# Side-chain replacements in a minibinder against a YgiT-type zinc finger protein

A phenylalanine on a loop between two cysteines was the landmark of this site on the target, a YgiT-type zinc finger domain-containing protein from Chloroflexota. All structures and binding changes came from computer predictions of each variant's interface, not from measurements.

Target: MKNCSFCQGAVESAHIEHVHRWQGRLYILRNVPVEVCNQCGEVYFTPQALKSMDAIVMGKEEPQEYREVPVYTL

Starting binder, 71 residues: SGFGEFDSDAEARAAIDRVQARIRRNNPDARFLVTPRTDADGVTEYTVWILDANGDPDAVVAQVYADPRNQ

The predicted pose of the binder on its target:
């Protein structure tokens, strides 16, 4: 993608830490490639990035670590 | 919940409409593909793609979740 869908600003490649939800579980994914708008800061996943994230969370690869996440009801 | 998580399908779809409308404000010819995926718990994930000039998915512009188990 050449320009931001929201503001038409320039986008640049970056890597982020992303919390991905899959089947009621949360996955912390590091080093996720994204496009980020320089003007408004909007973050975009490419088709390839989403496919890679899905492959990790659907696969059998062991995570590097587990973290506890507290859950509350309001 | 965080942005993009909703207690009903209707609320999730309304959020999708708002994102599409917001994009079309500065990108009136934008085309989208919305792909649902429902898990075993009945939670539906909607992925909203903006399409390129060839009609191929270019980027994810939103992911929203509908959990109707609270209804």
């Amino acid at each position: 993608m050449k320009n931001c869908s929201f503001c038409q600003g320039a986008v640049e490649s970056a890597h982020i830490e992303h919390v991905h939800r899959w089947q009621g579980r949360l996955y912390i994914l590091r080093n996720v490639p994204v496009e980020v708008c320089n003007q408004c800061g909007e973050v975009y996943f490419t088709p390839q990035a989403l496919k890679s994230m899905d492959a990790i969370v659907m696969g059998k690869e062991e995570p590097q670590e587990y973290r506890e996440v507290p859950v509350y009801t309001l | 919940s965080g942005f993009g998580e909703f207690d009903s399908d209707a609320e999730a779809r309304a959020a999708i409409d708002r994102v599409q409308a917001r994009i079309r404000r500065n990108n009136p010819d934008a085309r989208f593909l919305v792909t649902p995926r429902t898990d075993a718990d009945g939670v539906t994930e909607y992925t909203v793609w903006i399409l390129d000039a060839n009609g191929d998915p270019d980027a994810v512009v939103a992911q929203v979740y509908a959990d109707p188990r609270n209804q």

## Mutant 1: N26->T, A59->T

Binder N26, on the helix, hydrogen-bonded to target F6 and Q8, while A59, on strand 4, lay against target M1 and Y44. Relative to the starting design, predicted affinity was greatly lowered. No reliable bound structure emerged to show which replacement mattered.

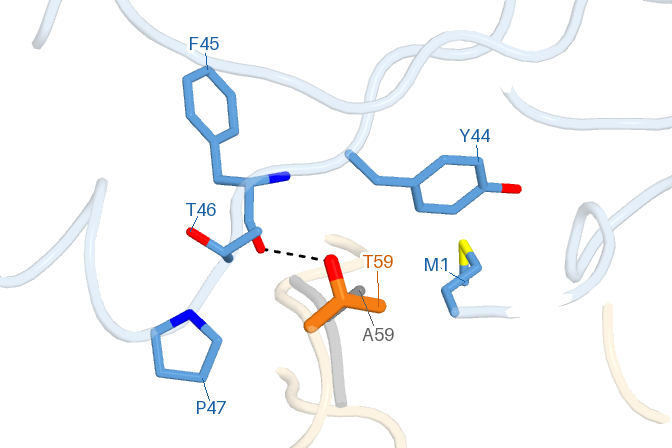
A59->T by target M1 and Y44, with the old side chain gray, the new one orange and target residues blue. Only one of the repeated predictions is pictured each time, with dashes for its possible hydrogen bonds; the description keeps to bonds found in a majority of the models.

## Mutant 2: R22->K, I23->M

Both helix residues rested on target F6, with I23 also meeting target S5. With these replacements, binding was expected to weaken. K22 added a salt bridge to target E42 and M23 reached target Y44, but binder V19 and N26 each lost a contact, suggesting a less snug helix.

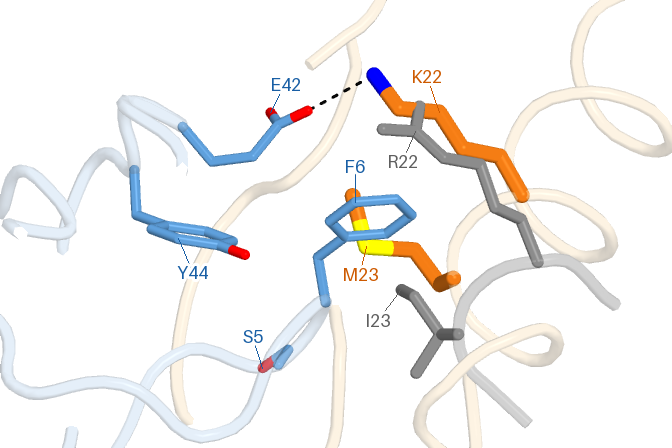
I23->M and R22->K with target S5, F6, E42 and Y44.

## Mutant 3: I23->L, W49->Y

Binder I23 touched target S5 and F6, and W49, on strand 3, covered target P47 and L50. Set against the running best, this mutant was a weaker predicted binder. Both new residues kept those partners, so the cost may have come from contacts lost at binder V19 and Y65.

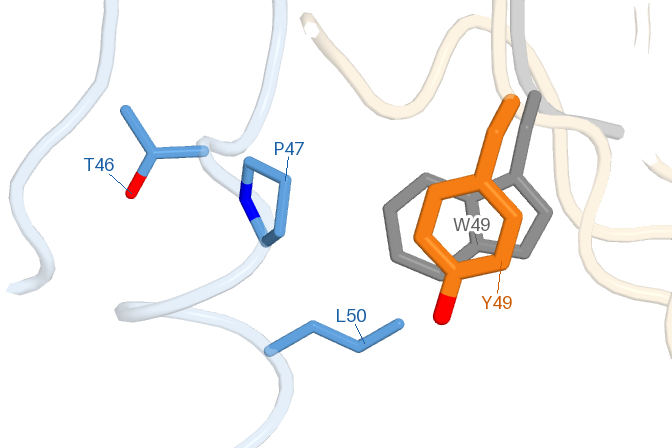
W49->Y beside target P47 and L50.

## Mutant 4: N26->S, R37->K

Binder N26 bonded to target F6 and Q8; R37, on strand 2, touched target W22 and paired with target D54. Predicted affinity fell. K37 kept both interactions, whereas S26 bonded to the backbone of target S5 and F6 but released Q8, a possible cause.

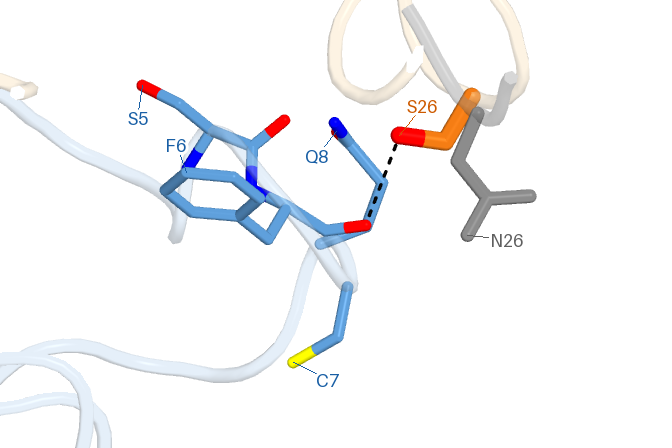
N26->S along target S5 through Q8.

## Mutant 5: E45->T, W49->E

On strand 3, E45 grazed target H20 and R21, and W49 covered target P47 and L50. Once both were replaced, modelled binding weakened. T45 reached target W22, but E49 largely withdrew from its nonpolar partners, which probably suited a ring better than a charge.

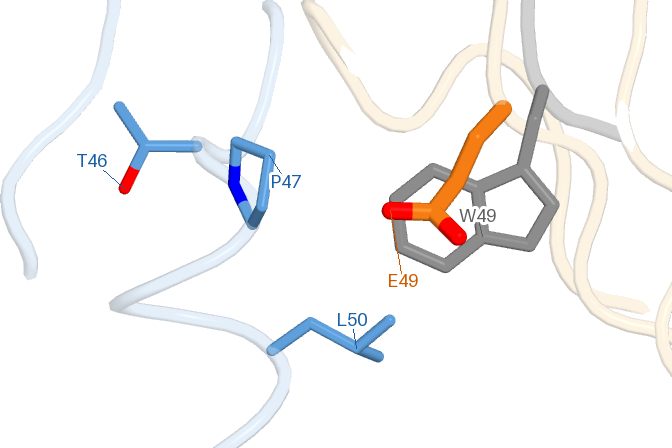
W49->E near target P47 and L50.

## Mutant 6: N26->L, D58->F

Binder N26 bonded to target F6 and Q8, and D58, on strand 4, to the backbone of target M1. This mutant was predicted to be a far weaker binder. L26 leaned on target C7 and F58 on target M1, but neither side chain could hydrogen-bond, a loss that likely mattered at the cysteine loop.

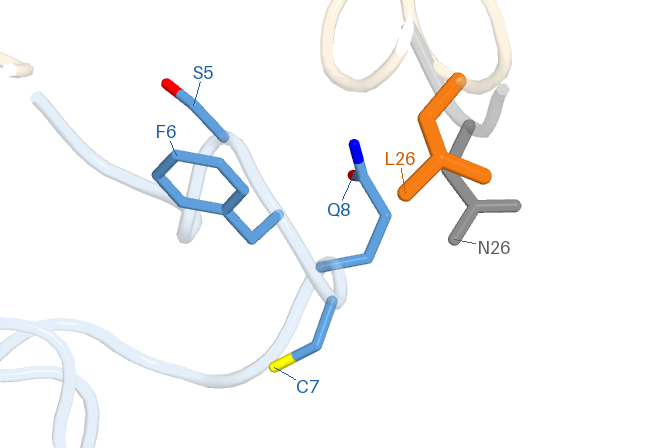
N26->L beside target F6, C7 and Q8.

## Mutant 7: N27->H, D58->F

Binder loop residue N27 skimmed target S5 and Q8, while D58 held target M1. Computed affinity was lowered. H27 bonded to the backbone of target C4 and S5, perhaps too little to offset the bond lost at position 58 and binder A59 parting from target M1.

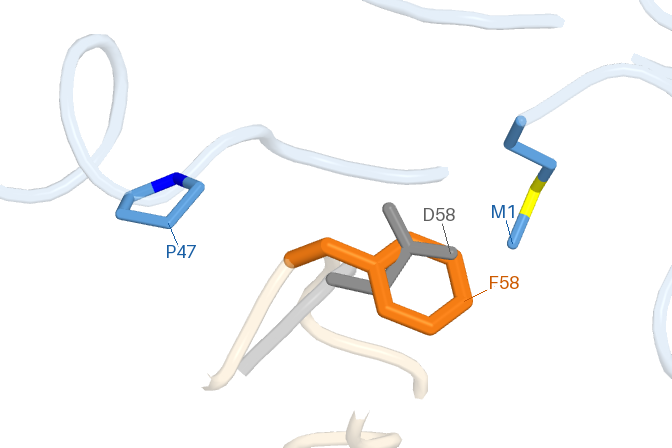
D58->F with target M1 and P47.

## Mutant 8: T47->V, A59->L

Binder T47, on strand 3, scarcely reached target L50, and A59 met target M1 and Y44. With both replaced, binding was expected to weaken sharply. V47 settled on target L50 and L59 on target Y44 and T46, but binder D58 let go of target M1. Branched leucine may have shifted strand 4.

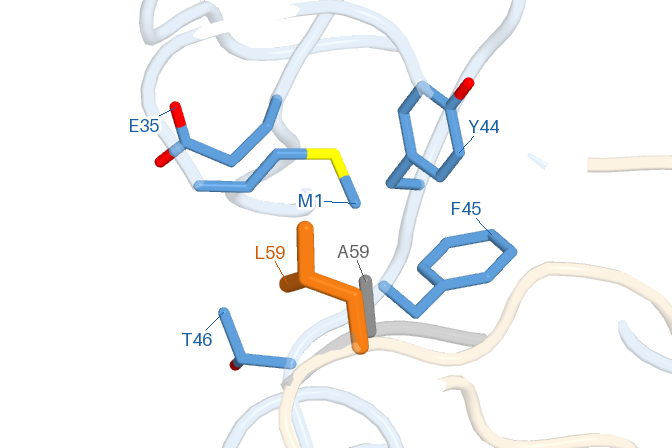
A59->L among target M1, Y44 and T46.

## Mutant 9: D39->E, W49->F

Binder D39, on strand 2, touched target Q23, and W49 covered target P47 and L50. This mutant was a stronger predicted binder and became the running best.

E39 added a salt bridge to target R21 and a bond to the backbone of target Q23, plausibly because glutamate reaches one carbon farther. F49 preserved the nonpolar contacts with a smaller ring, and binder N27 and A40 gained hydrogen bonds. The two replacements' shares could not be separated.

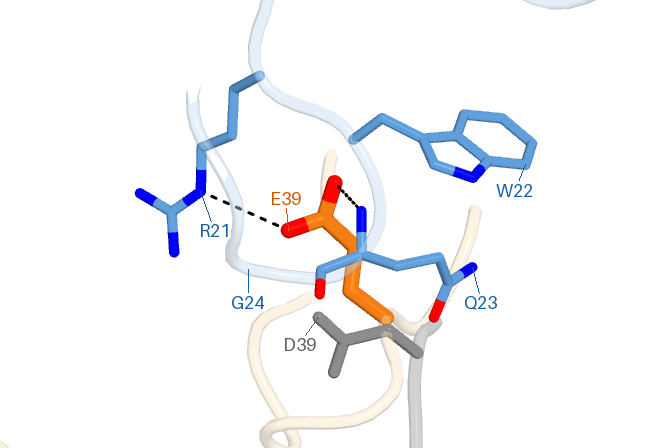
D39->E beside target R21 through G24.

## Mutant 10: V19->L, A40->Q

Helix residue V19 touched target F6, and the backbone of loop residue A40 bonded to target Q23. Predicted affinity was about unchanged, and the running best stayed. Both contacts survived, as is reasonable for a conservative swap and a backbone bond, although binder N27 lost its hydrogen bonds.

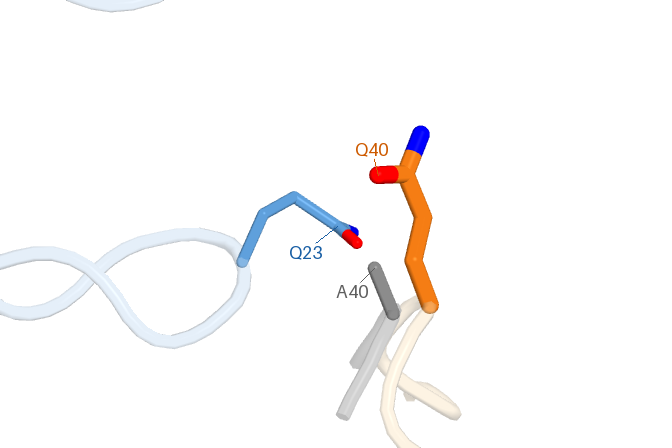
A40->Q next to target Q23.

## Mutant 11: S1->T, I50->V, D58->L, A59->Y

Binder S1 brushed target E42 and V43, and I50 brushed target S5. D58 and A59 both touched target M1, with A59 also on target Y44. When all four were replaced, modelled binding strengthened, giving a new running best.

T1 hydrogen-bonded to target E42 and V43 and rested on target F45, while V50 remained marginal. L58 moved to target K2, and Y59 spanned target E35 and Y44. Wider coverage of the target's strands probably helped, and the bond to target M1 proved dispensable here.

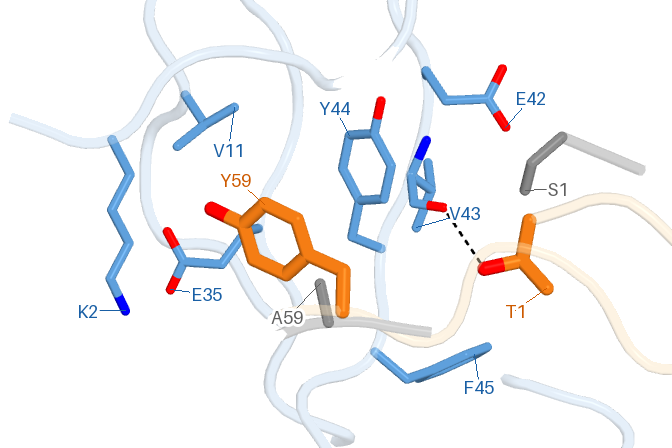
A59->Y and S1->T with target E35 and E42 through F45.

## Mutant 12: F3->G, V43->N

Binder F3, on strand 1, had no lasting target contact, and binder V43, on strand 3, only grazed target R21. Predicted affinity was raised, and both replacements were carried forward. Neither new residue engaged further, though binder E39 switched its hydrogen bond from the backbone of target Q23 to G24. The contacts did not explain the gain.

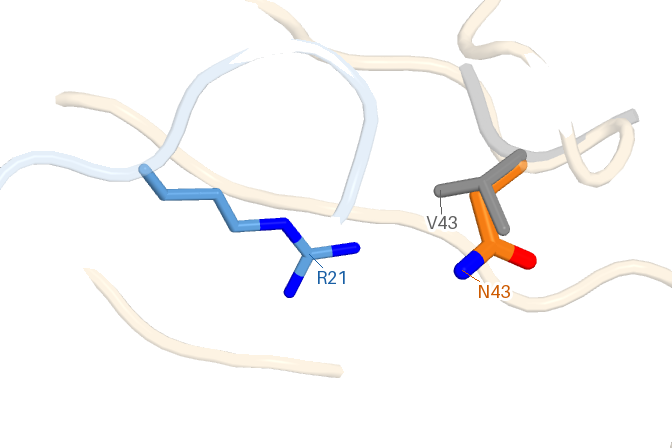
Binder V43->N near target R21.

## Mutant 13: F49->S, V60->F, Q63->N, Y65->F

Binder F49 covered target P47 and L50. On strand 4, V60 paired backbones with target F45 and touched target L50, Q63 skimmed that leucine, and Y65 lay against target R21. With these replacements, binding was expected to weaken greatly. The complex could not be placed reliably; stripping the ring from position 49 or crowding position 60 could have been responsible.

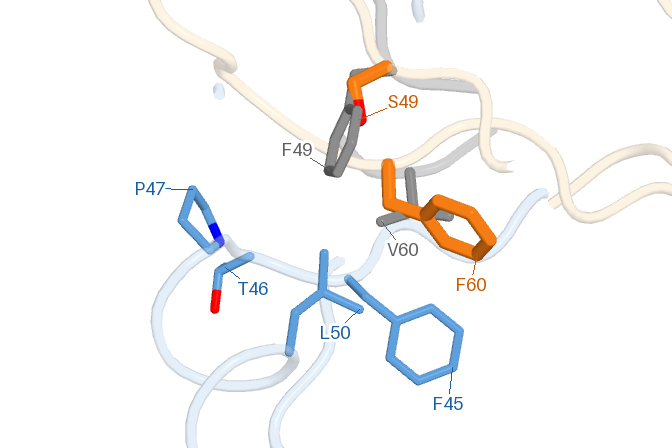
V60->F and F49->S by target F45, P47 and L50.

## Mutant 14: E39->A, E45->Q, V61->I, Y65->R

Binder E39, Y65 and, faintly, E45 met target R21, while V61 touched target Y44. Against the running best, this mutant was a much weaker predicted binder. I61 kept its partner, but the other three disengaged, and binder E5 lost its salt bridge to target R21. Removing two acids and adding a positive charge likely disfavored that arginine's approach.

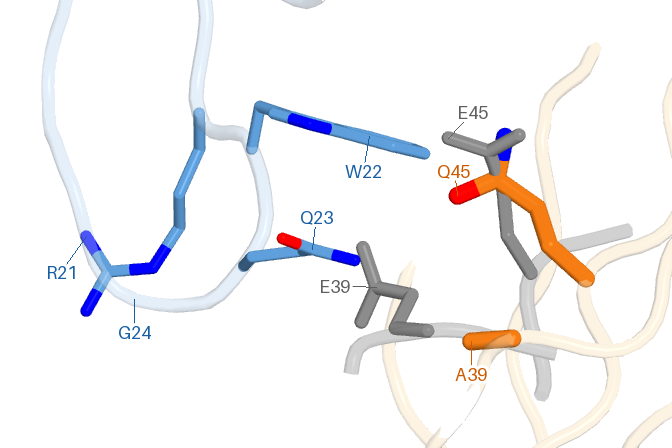
E39->A and E45->Q with target R21 through G24.

## Mutant 15: G2->R, Y65->Q

Binder G2, on strand 1, hardly met target E42, and Y65 rested on target R21. Computed affinity dropped. R2 paired with target E42 and reached target F6, and Q65 kept its partner. Binder N26 lost its bond to target Q8, possibly outweighing the new contacts.

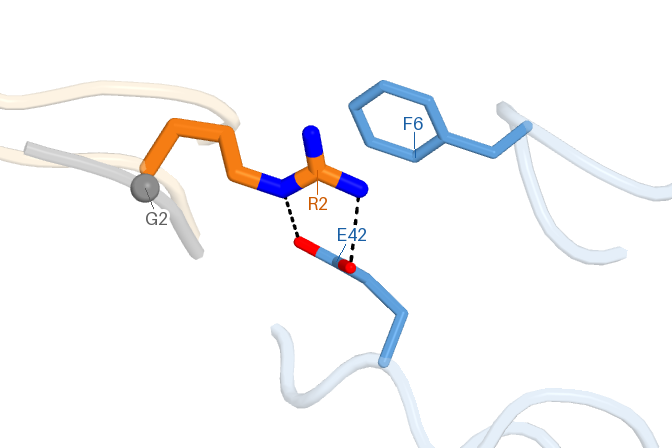
G2->R with target F6 and E42.

## Mutant 16: E39->D, P57->D, Y59->N, V60->A

Binder E39 engaged target R21, Q23 and G24. P57 touched target P47, Y59 spanned target E35 and Y44, and V60 met target F45 and L50. With all four replaced, modelled binding weakened severely. No dependable complex was obtained, but shorter reach and reduced nonpolar surface were plausible causes.

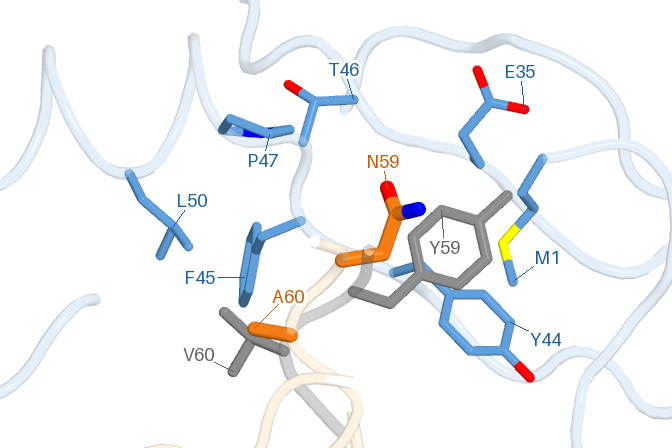
Y59->N and V60->A among target E35, Y44, F45 and L50.

## Mutant 17: E39->D, V50->A

Binder E39 engaged target R21, Q23 and G24, while V50, on strand 3, grazed target S5. This mutant was predicted to bind far more weakly than the running best. D39 kept only target Q23, apparently too short for the salt bridge. A50 lost its faint contact and may also have loosened the binder's fold.

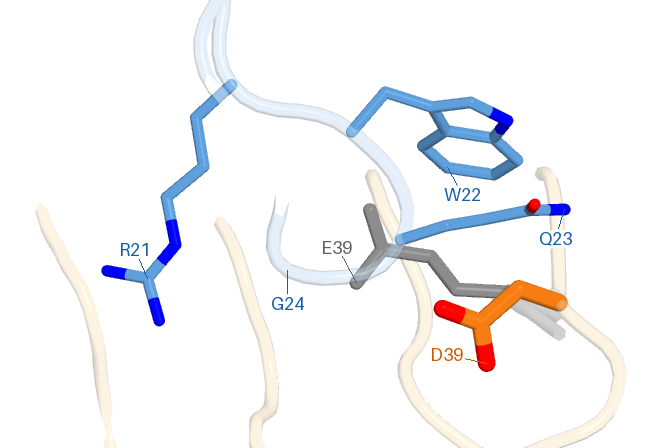
E39->D beside target R21, Q23 and G24.

## The resulting design

The best design was mutant 12, predicted to bind far better than the start. It carried S1->T, F3->G, D39->E, V43->N, W49->F, I50->V, D58->L and A59->Y.

Final binder: TGGGEFDSDAEARAAIDRVQARIRRNNPDARFLVTPRTEADGNTEYTVFVLDANGDPLYVVAQVYADPRNQ

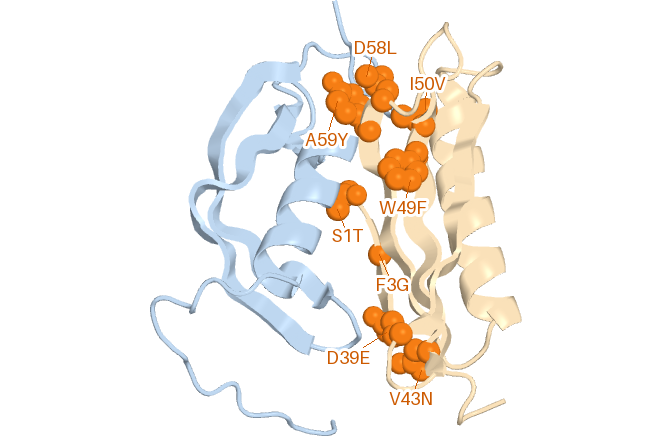
The final complex, with the target pale blue, the binder pale orange and side chains differing from the start as orange spheres.

## What this target wants from a binder

Since replacements always came in groups, single-position preferences remain inferences. The predictions favored a largely nonpolar center: binder F49 over target P47 and L50, compact V60 paired with target F45, and Y59 and V61 on target Y44, with T1 bonding alongside.

At the cysteine loop, they favored binder R22 and I23 against target F6, with asparagines at 26 and 27 supplying hydrogen bonds. Around target R21, they favored glutamates at binder positions 5 and 39 and tyrosine at 65, while binder R37 paired with target D54.

Changes to avoid, on these predictions, were replacing binder N26, shortening E39, putting a small polar or charged residue at 49, and bringing positive charge near target R21. An added salt bridge to target E42 accompanied weaker predicted binding both times it appeared, so a new contact is worth weighing against those it displaces.